# Walking the interface between a minibinder and MsrA

The target, bacterial peptide methionine sulfoxide reductase MsrA: MQNIREIYLAGGCFWGVESFMQRIKGVIKAQSGYANGNTDNPSYQEVCAGSGHAEVVKVTYDANQISLAKLLDYFFKVIDPVSINKQGGDIGIQYRTGIYYTDPQDEPVVTAALAQLQTQFDQPLAVENQMLEQYFPAEEYHQEYLVKNPNGYCHIDIQLMNEILKNQ

The starting design, a 75-residue minibinder: MISEEEFVRLFKEARKKMSKEEFLEFVKRYFIDYLDEHVLERFLLELAEVEFTEEDIEAYLRQMYKIYMNQKANR

Here is the predicted structure of the unmutated complex.
Amino acid sequence: MQNIREIYLAGGCFWGVESFMQRIKGVIKAQSGYANGNTDNPSYQEVCAGSGHAEVVKVTYDANQISLAKLLDYFFKVIDPVSINKQGGDIGIQYRTGIYYTDPQDEPVVTAALAQLQTQFDQPLAVENQMLEQYFPAEEYHQEYLVKNPNGYCHIDIQLMNEILKNQ
Amino acid sequence: MISEEEFVRLFKEARKKMSKEEFLEFVKRYFIDYLDEHVLERFLLELAEVEFTEEDIEAYLRQMYKIYMNQKANR
């Protein structure tokens, strides 16, 4: 019996975040897109030019196989949660961190997860916690980018990803 | 083979000496035969739009170098 849910995660360049999320047991699909910006139907060029969107990954998961809290534990391992508008060497408002939900019942879970994460940092977290306002799928060439281009750019340390996922 | 330090120095000097348009063309010509076109497009867009501090531009250039070396080795 499946319990299909979705969450939208902004953790920097969506090529790397998509690749990581897709490898988590219980995740059915990870799709790259743009969220919570100032315009409708942005192109990649418009997002890079400051349309206000975050690069996000729409994560479709089976809540009977992995809880939202556990999914967020994985997500937190691959972001710098106090970094403002950059992740790794990627700089820009599109690379800000955030957790965007469509179901209001997710808010308490996200809030609790961030409160627990905050105990590890003296600085305020920069991770947005809010409802998804808008989501637009990214261009097809962005989808499964690291599958199509195995030696392509990934802002997340590949060895770190492998180590995190080894124990699942 | 250019070292990471020589690469960073070269690109920082070029960025200071050239107009923005000249610098973006320099970057394009340097990478066009070696990088995936979408990676190059991203570099050009971000170098055109982002206001880098000196610390941030160095970090950015070091990441560009690593990507370049990785993709050059696979060509």
């Amino acid at each position: 019996m499946q319990n299909i849910r979705e969450i939208y995660l902004a953790g920097g360049c969506f090529w790397g975040v998509e690749s990581f999320m897709q490898r988590i047991k219980g995740v059915i699909k990870a799709q790259s897109g743009y969220a919570n910006g100032n315009t409708d139907n942005p192109s990649y060029q418009e997002v890079c030019a400051g349309s206000g969107h975050a690069e996000v990954v729409k994560v479709t998961y089976d809540a009977n196989q992995i809880s939202l809290a556990k999914l967020l534990d994985y997500f937190f391992k691959v972001i710098d949660p106090v970094s403002i508008n950059k992740q790794g060497g990627d700089i820009g408002i599109q690379y800000r961190t955030g957790i965007y939900y469509t179901d209001p019942q997710d808010e308490p879970v996200v809030t609790a997860a961030l409160a627990q994460l905050q105990t590890q940092f003296d600085q305020p977290l920069a991770v947005e916690n809010q409802m998804l306002e808008q989501y637009f799928p990214a261009e097809e060439y962005h989808q499964e980018y690291l599958v199509k281009n195995p030696n392509g750019y990934c802002h997340i340390d590949i060895q770190l990803m492998n180590e995190i996922l080894k124990n699942q | 083979m250019i070292s990471e330090e020589e690469f960073v120095r070269l690109f920082k000097e070029a960025r200071k000496k050239m107009s923005k348009e000249e610098f973006l063309e320099f970057v394009k010509r340097y990478f066009i035969d070696y990088l995936d076109e979408h990676v190059l497009e991203r570099f050009l867009l971000e170098l055109a739009e982002v206001e880098f501090t000196e610390e941030d531009i160095e970090a950015y250039l070091r990441q560009m170098y690593k990507i370049y070396m990785n993709q050059k080795a696979n060509r």

The site on MsrA combined an aromatic patch (Trp15, Tyr141, Tyr145), a helical stretch from Tyr44 to Ala49, a loop carrying Lys86, Asp90 and Ile91, and another carrying Asn151 and Tyr153. The binder met it mainly with helices 3 and 4. All structures and binding changes here were computed, and none was measured. Each mutant was made from, and compared with, the best design so far, called the baseline.

## Helices 3 and 4 across the site

The first mutant combined His38Ile and Leu45Gln in helix 3 with Asp56Tyr and Ile67Tyr in helix 4. The predicted outcome was a loss of affinity. In the baseline, His38 lay against target Tyr141, Leu45 against target Gln45 and Cys48, and Ile67 against target Tyr153, while Asp56 formed a salt bridge with target Lys86. The mutant could not be placed reliably, so its contacts were unknown, and no single substitution could be blamed.

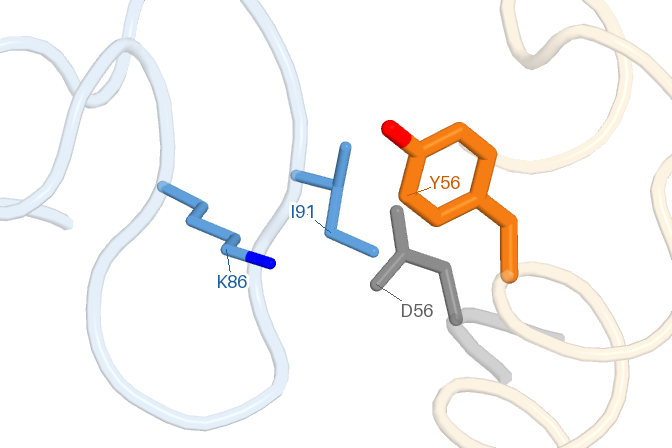
Asp56Tyr overlaid on the baseline pose near target Lys86 and Ile91, with the old side chain gray, the new one orange and target residues blue. Throughout, dashed lines are the polar contacts of just the one model drawn; the text follows the consensus of the predictions, so the two can differ.

With Glu46Trp, in helix 3, predicted binding deteriorated relative to the baseline. Glu46 had hydrogen-bonded to target Tyr95, although it sat close to the like charge of target Asp90. Tryptophan removed that charge but may have been too bulky for the space, and the mutant's pose was uncertain.

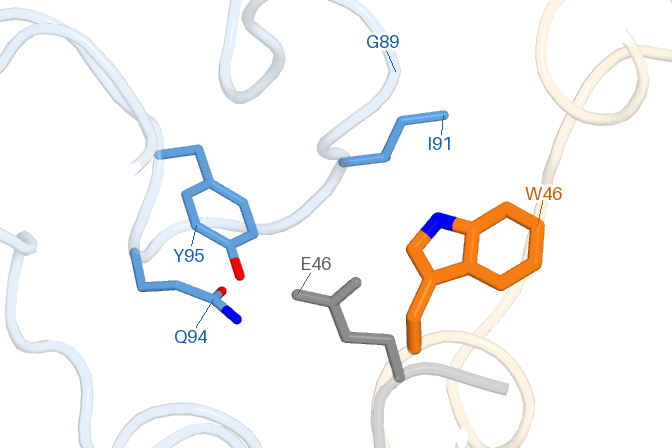
Glu46Trp with target Gly89, Ile91, Gln94 and Tyr95.

The binder bearing Asp56Leu was expected to engage the target less tightly than the baseline did. This helix 4 aspartate had both paired with target Lys86 and touched target Ile91. Leucine suits a greasy neighbour but offers nothing to a lysine's charge, which may explain why no dependable pose emerged.

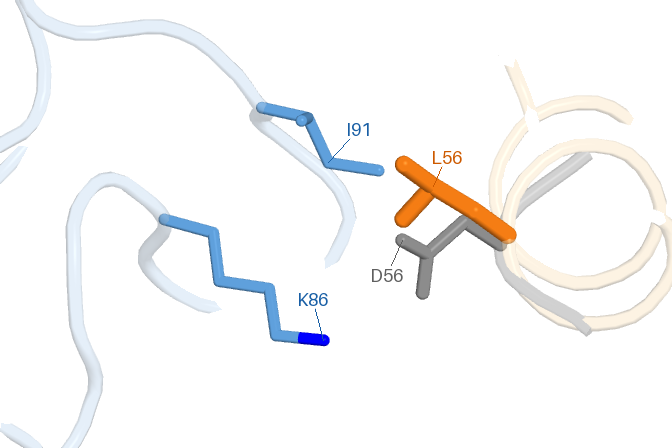
Asp56Leu overlaid on the baseline pose, with target Lys86 and Ile91.

Asn74His, near the end of helix 4, made the design a poorer binder in the model. Asn74 had rested against target Asn151. A ring may fit there less well than a small amide, but the mutant's placement was too doubtful to show a cause.

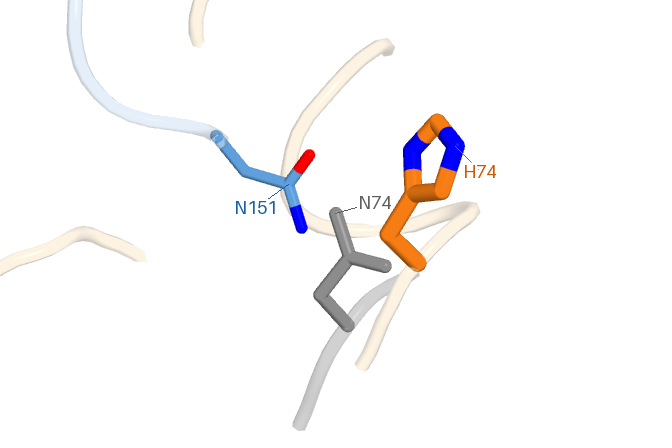
Asn74His with target Asn151.

## Behind the binding face

The next mutant carried Phe31Met in helix 2, Leu35Ile in the following loop, and Phe43Tyr and Leu44Phe in helix 3. The prediction was a loss of affinity. None of the original residues had touched the target consistently, and the mutant lacked a trustworthy pose. Contacts did not explain this result, although altered packing within the binder might.

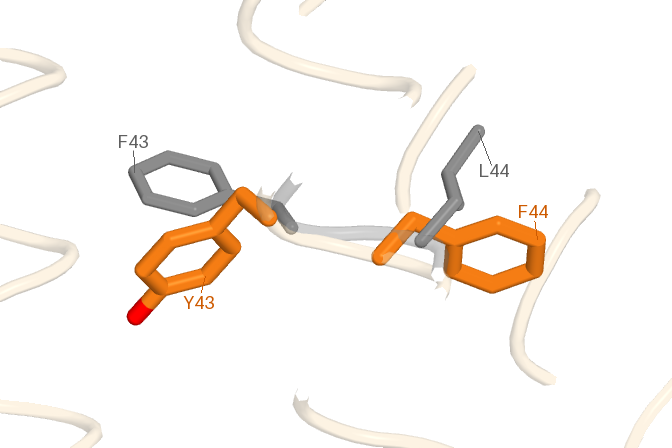
Phe43Tyr and Leu44Phe overlaid on the baseline pose, with no target residue close enough to draw.

## The aromatic patch

With His38Tyr, at the start of helix 3, predicted binding remained about the same. Histidine had touched target Tyr141, whereas the larger tyrosine also reached target Trp15 and Tyr145. Elsewhere, binder Asp36 came to lie against target Tyr145, and binder Val50 lost touch with target Ile91. Broader aromatic contact brought no net benefit, and the substitution was not kept.

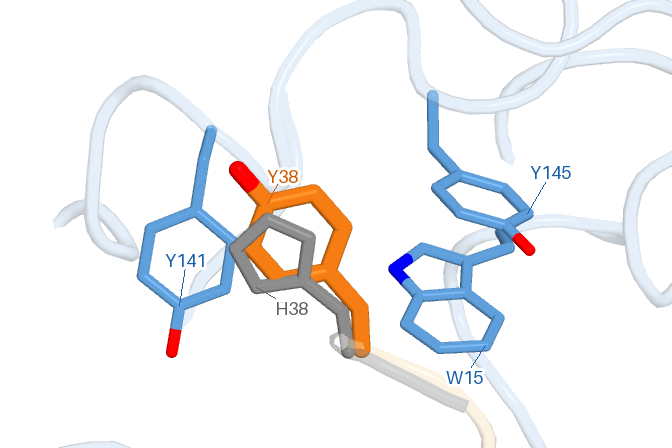
His38Tyr with target Trp15, Tyr141 and Tyr145.

The binder bearing Asp36Arg, in the loop before helix 3, was predicted to hold the target less tightly. Asp36 had hydrogen-bonded to target Tyr145. A long, positive donor could be a poor replacement for a short, negative acceptor, though the mutant gave no reliable pose in which to check this.

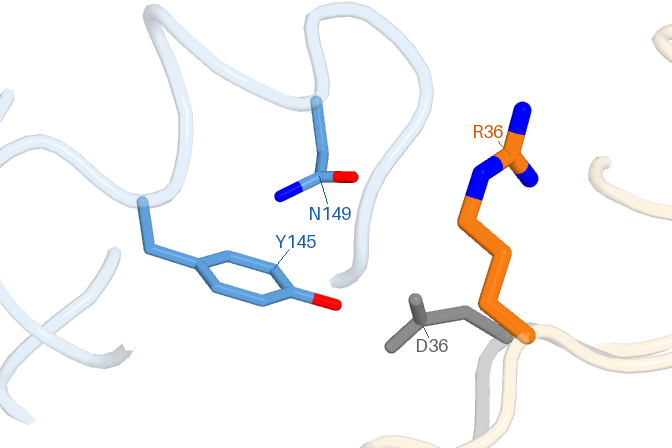
Asp36Arg overlaid on the baseline pose, with target Tyr145 and Asn149.

## Facing the Asp90 loop and its neighbours

Together, Glu46Ile in helix 3 and Asp56Leu, Asn70Gln and Asn74Arg in helix 4 made a poorer predicted binder. The side chains at 46 and 56 could no longer bond to target Tyr95 and Lys86. Asn70, which had hydrogen-bonded to the backbone of target Asn151, and Asn74 both became longer. The pose was unresolved, and only Asp56Leu had been shown to be unfavourable alone.

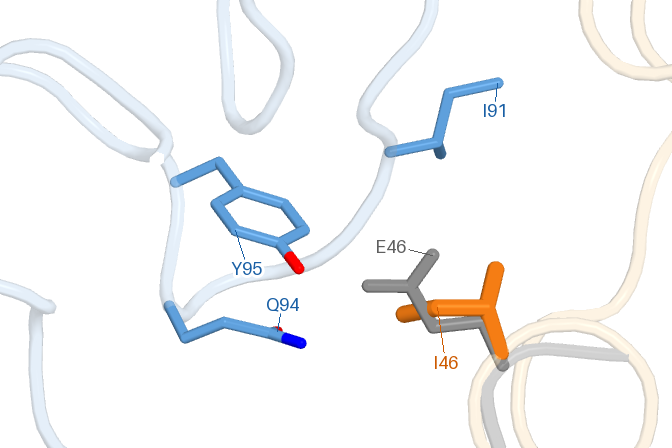
Glu46Ile overlaid on the baseline pose, with target Ile91, Gln94 and Tyr95.

Another mutant joined Glu41Asp, Glu46Tyr and Glu49Lys in helix 3 with Asp56Gln in helix 4. Affinity was predicted to fall. Glu41 had only grazed target Tyr141, and Glu49 had lain against target Ala49. This mutant again put a large ring at 46 and removed the charge facing target Lys86, but without a credible pose the effects could not be separated. The starting design remained the baseline.

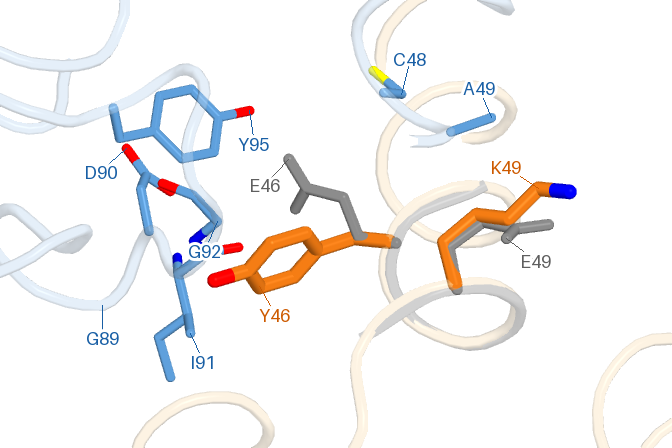
Glu46Tyr and Glu49Lys overlaid on the baseline pose, with target Cys48, Ala49, Asp90, Ile91 and Tyr95.

With Glu46Gln, predicted binding improved relative to the baseline. Glutamine gave up glutamate's contact with target Tyr95 and hydrogen-bonded to the backbone of target Ile91. Nearby, binder Arg42 gained contact with target Cys13 and Trp15, and hydrogen-bonded to target Tyr44 instead of packing against it. Binder Val39 and Leu45 lost contact with target Trp15 and Gln45, respectively.

Relief of repulsion from target Asp90 probably helped, but tryptophan had also removed the charge. Glutamine seemingly suited the position because it did so while keeping glutamate's size and polarity. This mutant became the baseline.

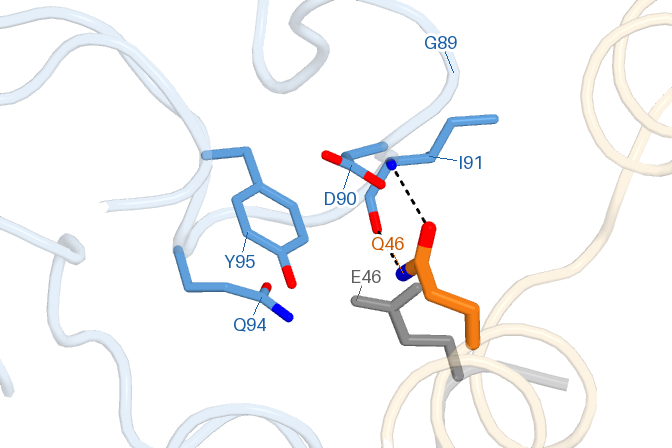
Glu46Gln with target Gly89, Asp90, Ile91, Gln94 and Tyr95.

The binder bearing Glu49Tyr, at the far end of helix 3, was modelled to engage the target more tightly. Glutamate had touched target Ala49, and tyrosine covered target Cys48 as well. A broad ring plausibly suited these small, largely nonpolar residues better than a carboxylate. Binder Glu41 also met target Tyr44, while binder Gln63 lost its hydrogen bond to target Tyr153. The substitution was carried forward.

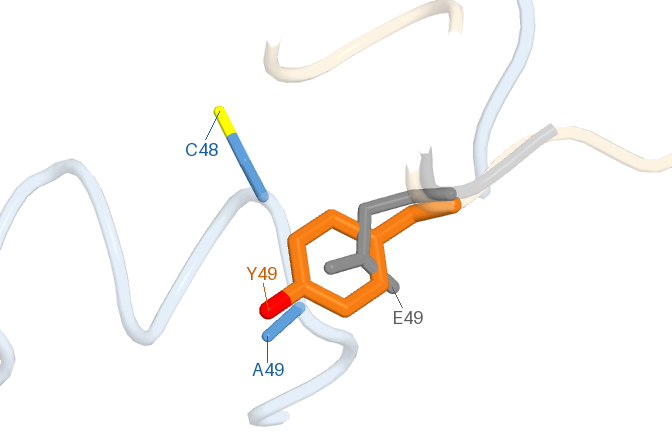
Glu49Tyr with target Cys48 and Ala49.

Asp56Asn made the design a poorer binder than this baseline, according to the prediction. Asparagine lost the salt bridge to target Lys86 and only brushed target Ile91, although binder Asn74 gained contact with target Asn151. Because asparagine nearly matches aspartate in shape, this result, alongside Asp56Leu, pointed to the negative charge as the useful feature. Asp56 stayed.

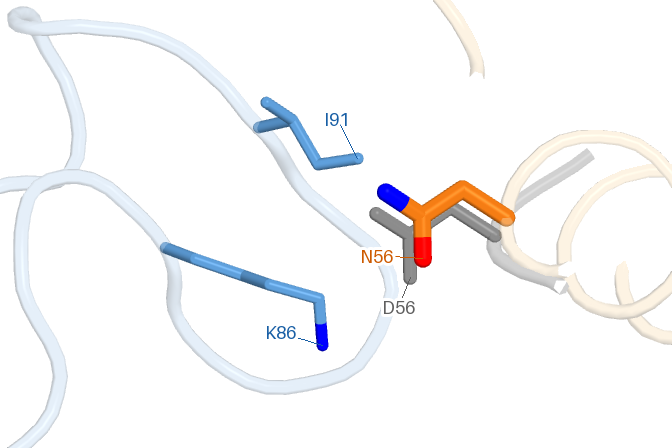
Asp56Asn with target Lys86 and Ile91.

## The centre and rim of the site

For Arg42Lys, in helix 3, the predicted outcome was a gain of affinity. Lysine preserved arginine's salt bridge to target Asp90, hydrogen bond to target Tyr95 and packing against target Trp15 and Tyr153. It gave up target Cys13 and Tyr44, while binder Val39 gained contact with target Tyr153. The contacts did not readily explain the gain, though a slimmer cation may have fitted better among the rings. Lys42 joined the baseline.

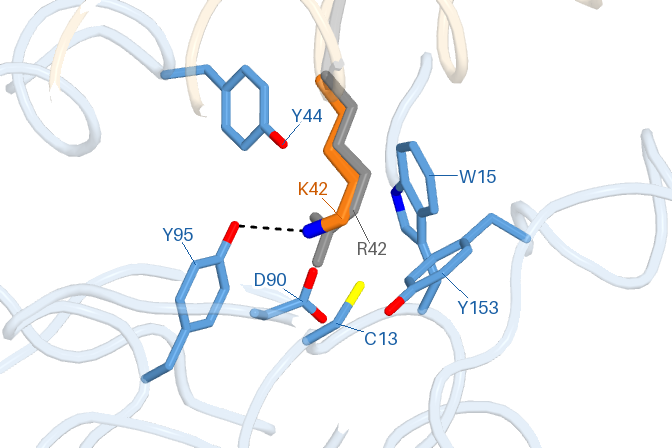
Arg42Lys with target Cys13, Trp15, Tyr44, Asp90, Tyr95 and Tyr153.

With His38Pro and Val39Ala in helix 3, plus Ala59Glu and Ile67Tyr in helix 4, predicted binding improved. Pro38 touched target Trp15, Tyr141 and Tyr145, as histidine had in this baseline, and proline is often comfortable in a helix's first turn. Ala39 lay against target Trp15, whereas valine had met Tyr153. Glu59 formed a salt bridge to target Lys86 and touched target Gly89, where alanine had made no lasting contact. Tyr67 kept target Tyr153 and added Gly152.

Binder Phe43 also reached target Tyr153, and binder Gln63 hydrogen-bonded to it and to the backbone of target Gly89. All four substitutions were kept, but none could be credited alone. Ile67Tyr, after all, had also been in the first mutant.

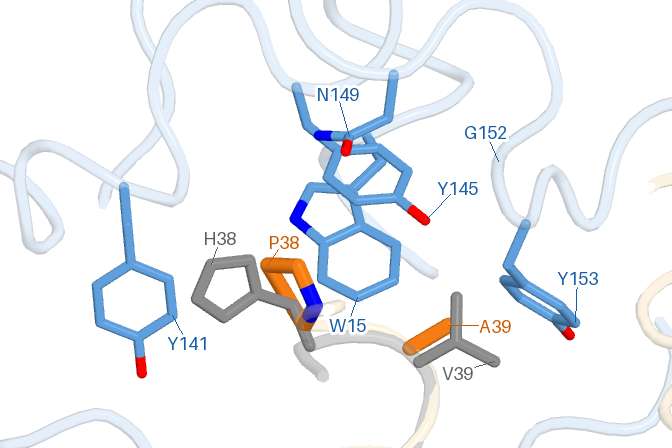
His38Pro and Val39Ala with target Trp15, Tyr141, Tyr145 and Tyr153.

The binder bearing Val50Asn, in the loop between helices 3 and 4, was expected to engage the target less tightly. Valine had packed against target Ile91, and asparagine kept that contact while adding a hydrogen bond to its backbone. Binder Gln46 gained contact with target Asp90, but binder Asn74 lost a hydrogen bond to target Asn151. The new bond may not have repaid the cost of stripping water from an amide beside a hydrophobic side chain. Val50 was retained.

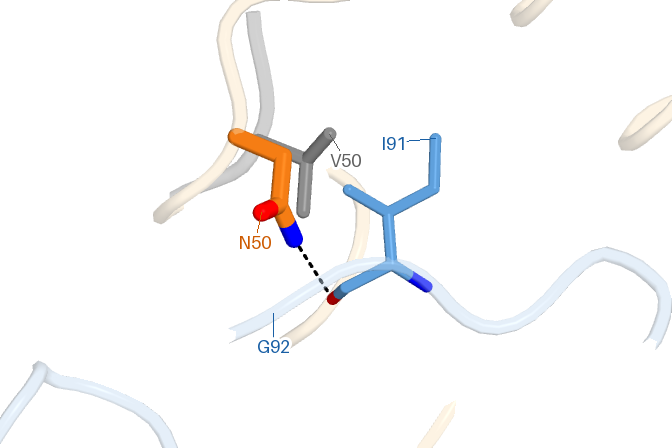
Val50Asn with target Ile91 and Gly92.

## What MsrA asked of a binder

The best design carried His38Pro, Val39Ala, Arg42Lys, Glu46Gln, Glu49Tyr, Ala59Glu and Ile67Tyr. Its predicted binding was far better than the start's, and its interface was modelled with confidence.

Its sequence was: MISEEEFVRLFKEARKKMSKEEFLEFVKRYFIDYLDEPALEKFLLQLAYVEFTEEDIEEYLRQMYKYYMNQKANR

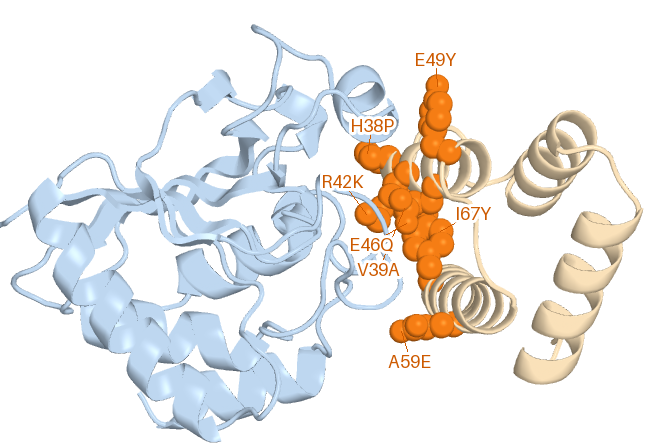
The final complex, with the target pale blue, the binder pale orange and side chains that differ from the start as orange spheres.

The predictions favoured a positive residue at binder position 42 facing target Asp90, lysine more than arginine, and a neutral amide at 46 beside the same loop. They favoured an aromatic ring at 49 over target Ala49, nonpolar packing from 50 against target Ile91, and negative charge near target Lys86. Asp56 supplied that charge at first; in the final model Glu59 held the salt bridge and Asp56 rested on target Ile91.

With support only as a group, compact residues at binder positions 38 and 39 met the aromatic patch, and Tyr67 covered target Gly152 and Tyr153. The binder's amides at 63, 70, 71 and 74 hydrogen-bonded to the target's loops.

The predictions argued against leucine or asparagine at binder position 56, tryptophan or the original acid at 46, arginine at 36, histidine at 74 and asparagine at 50. They also urged caution in changing several hydrophobic residues behind the binding face at once.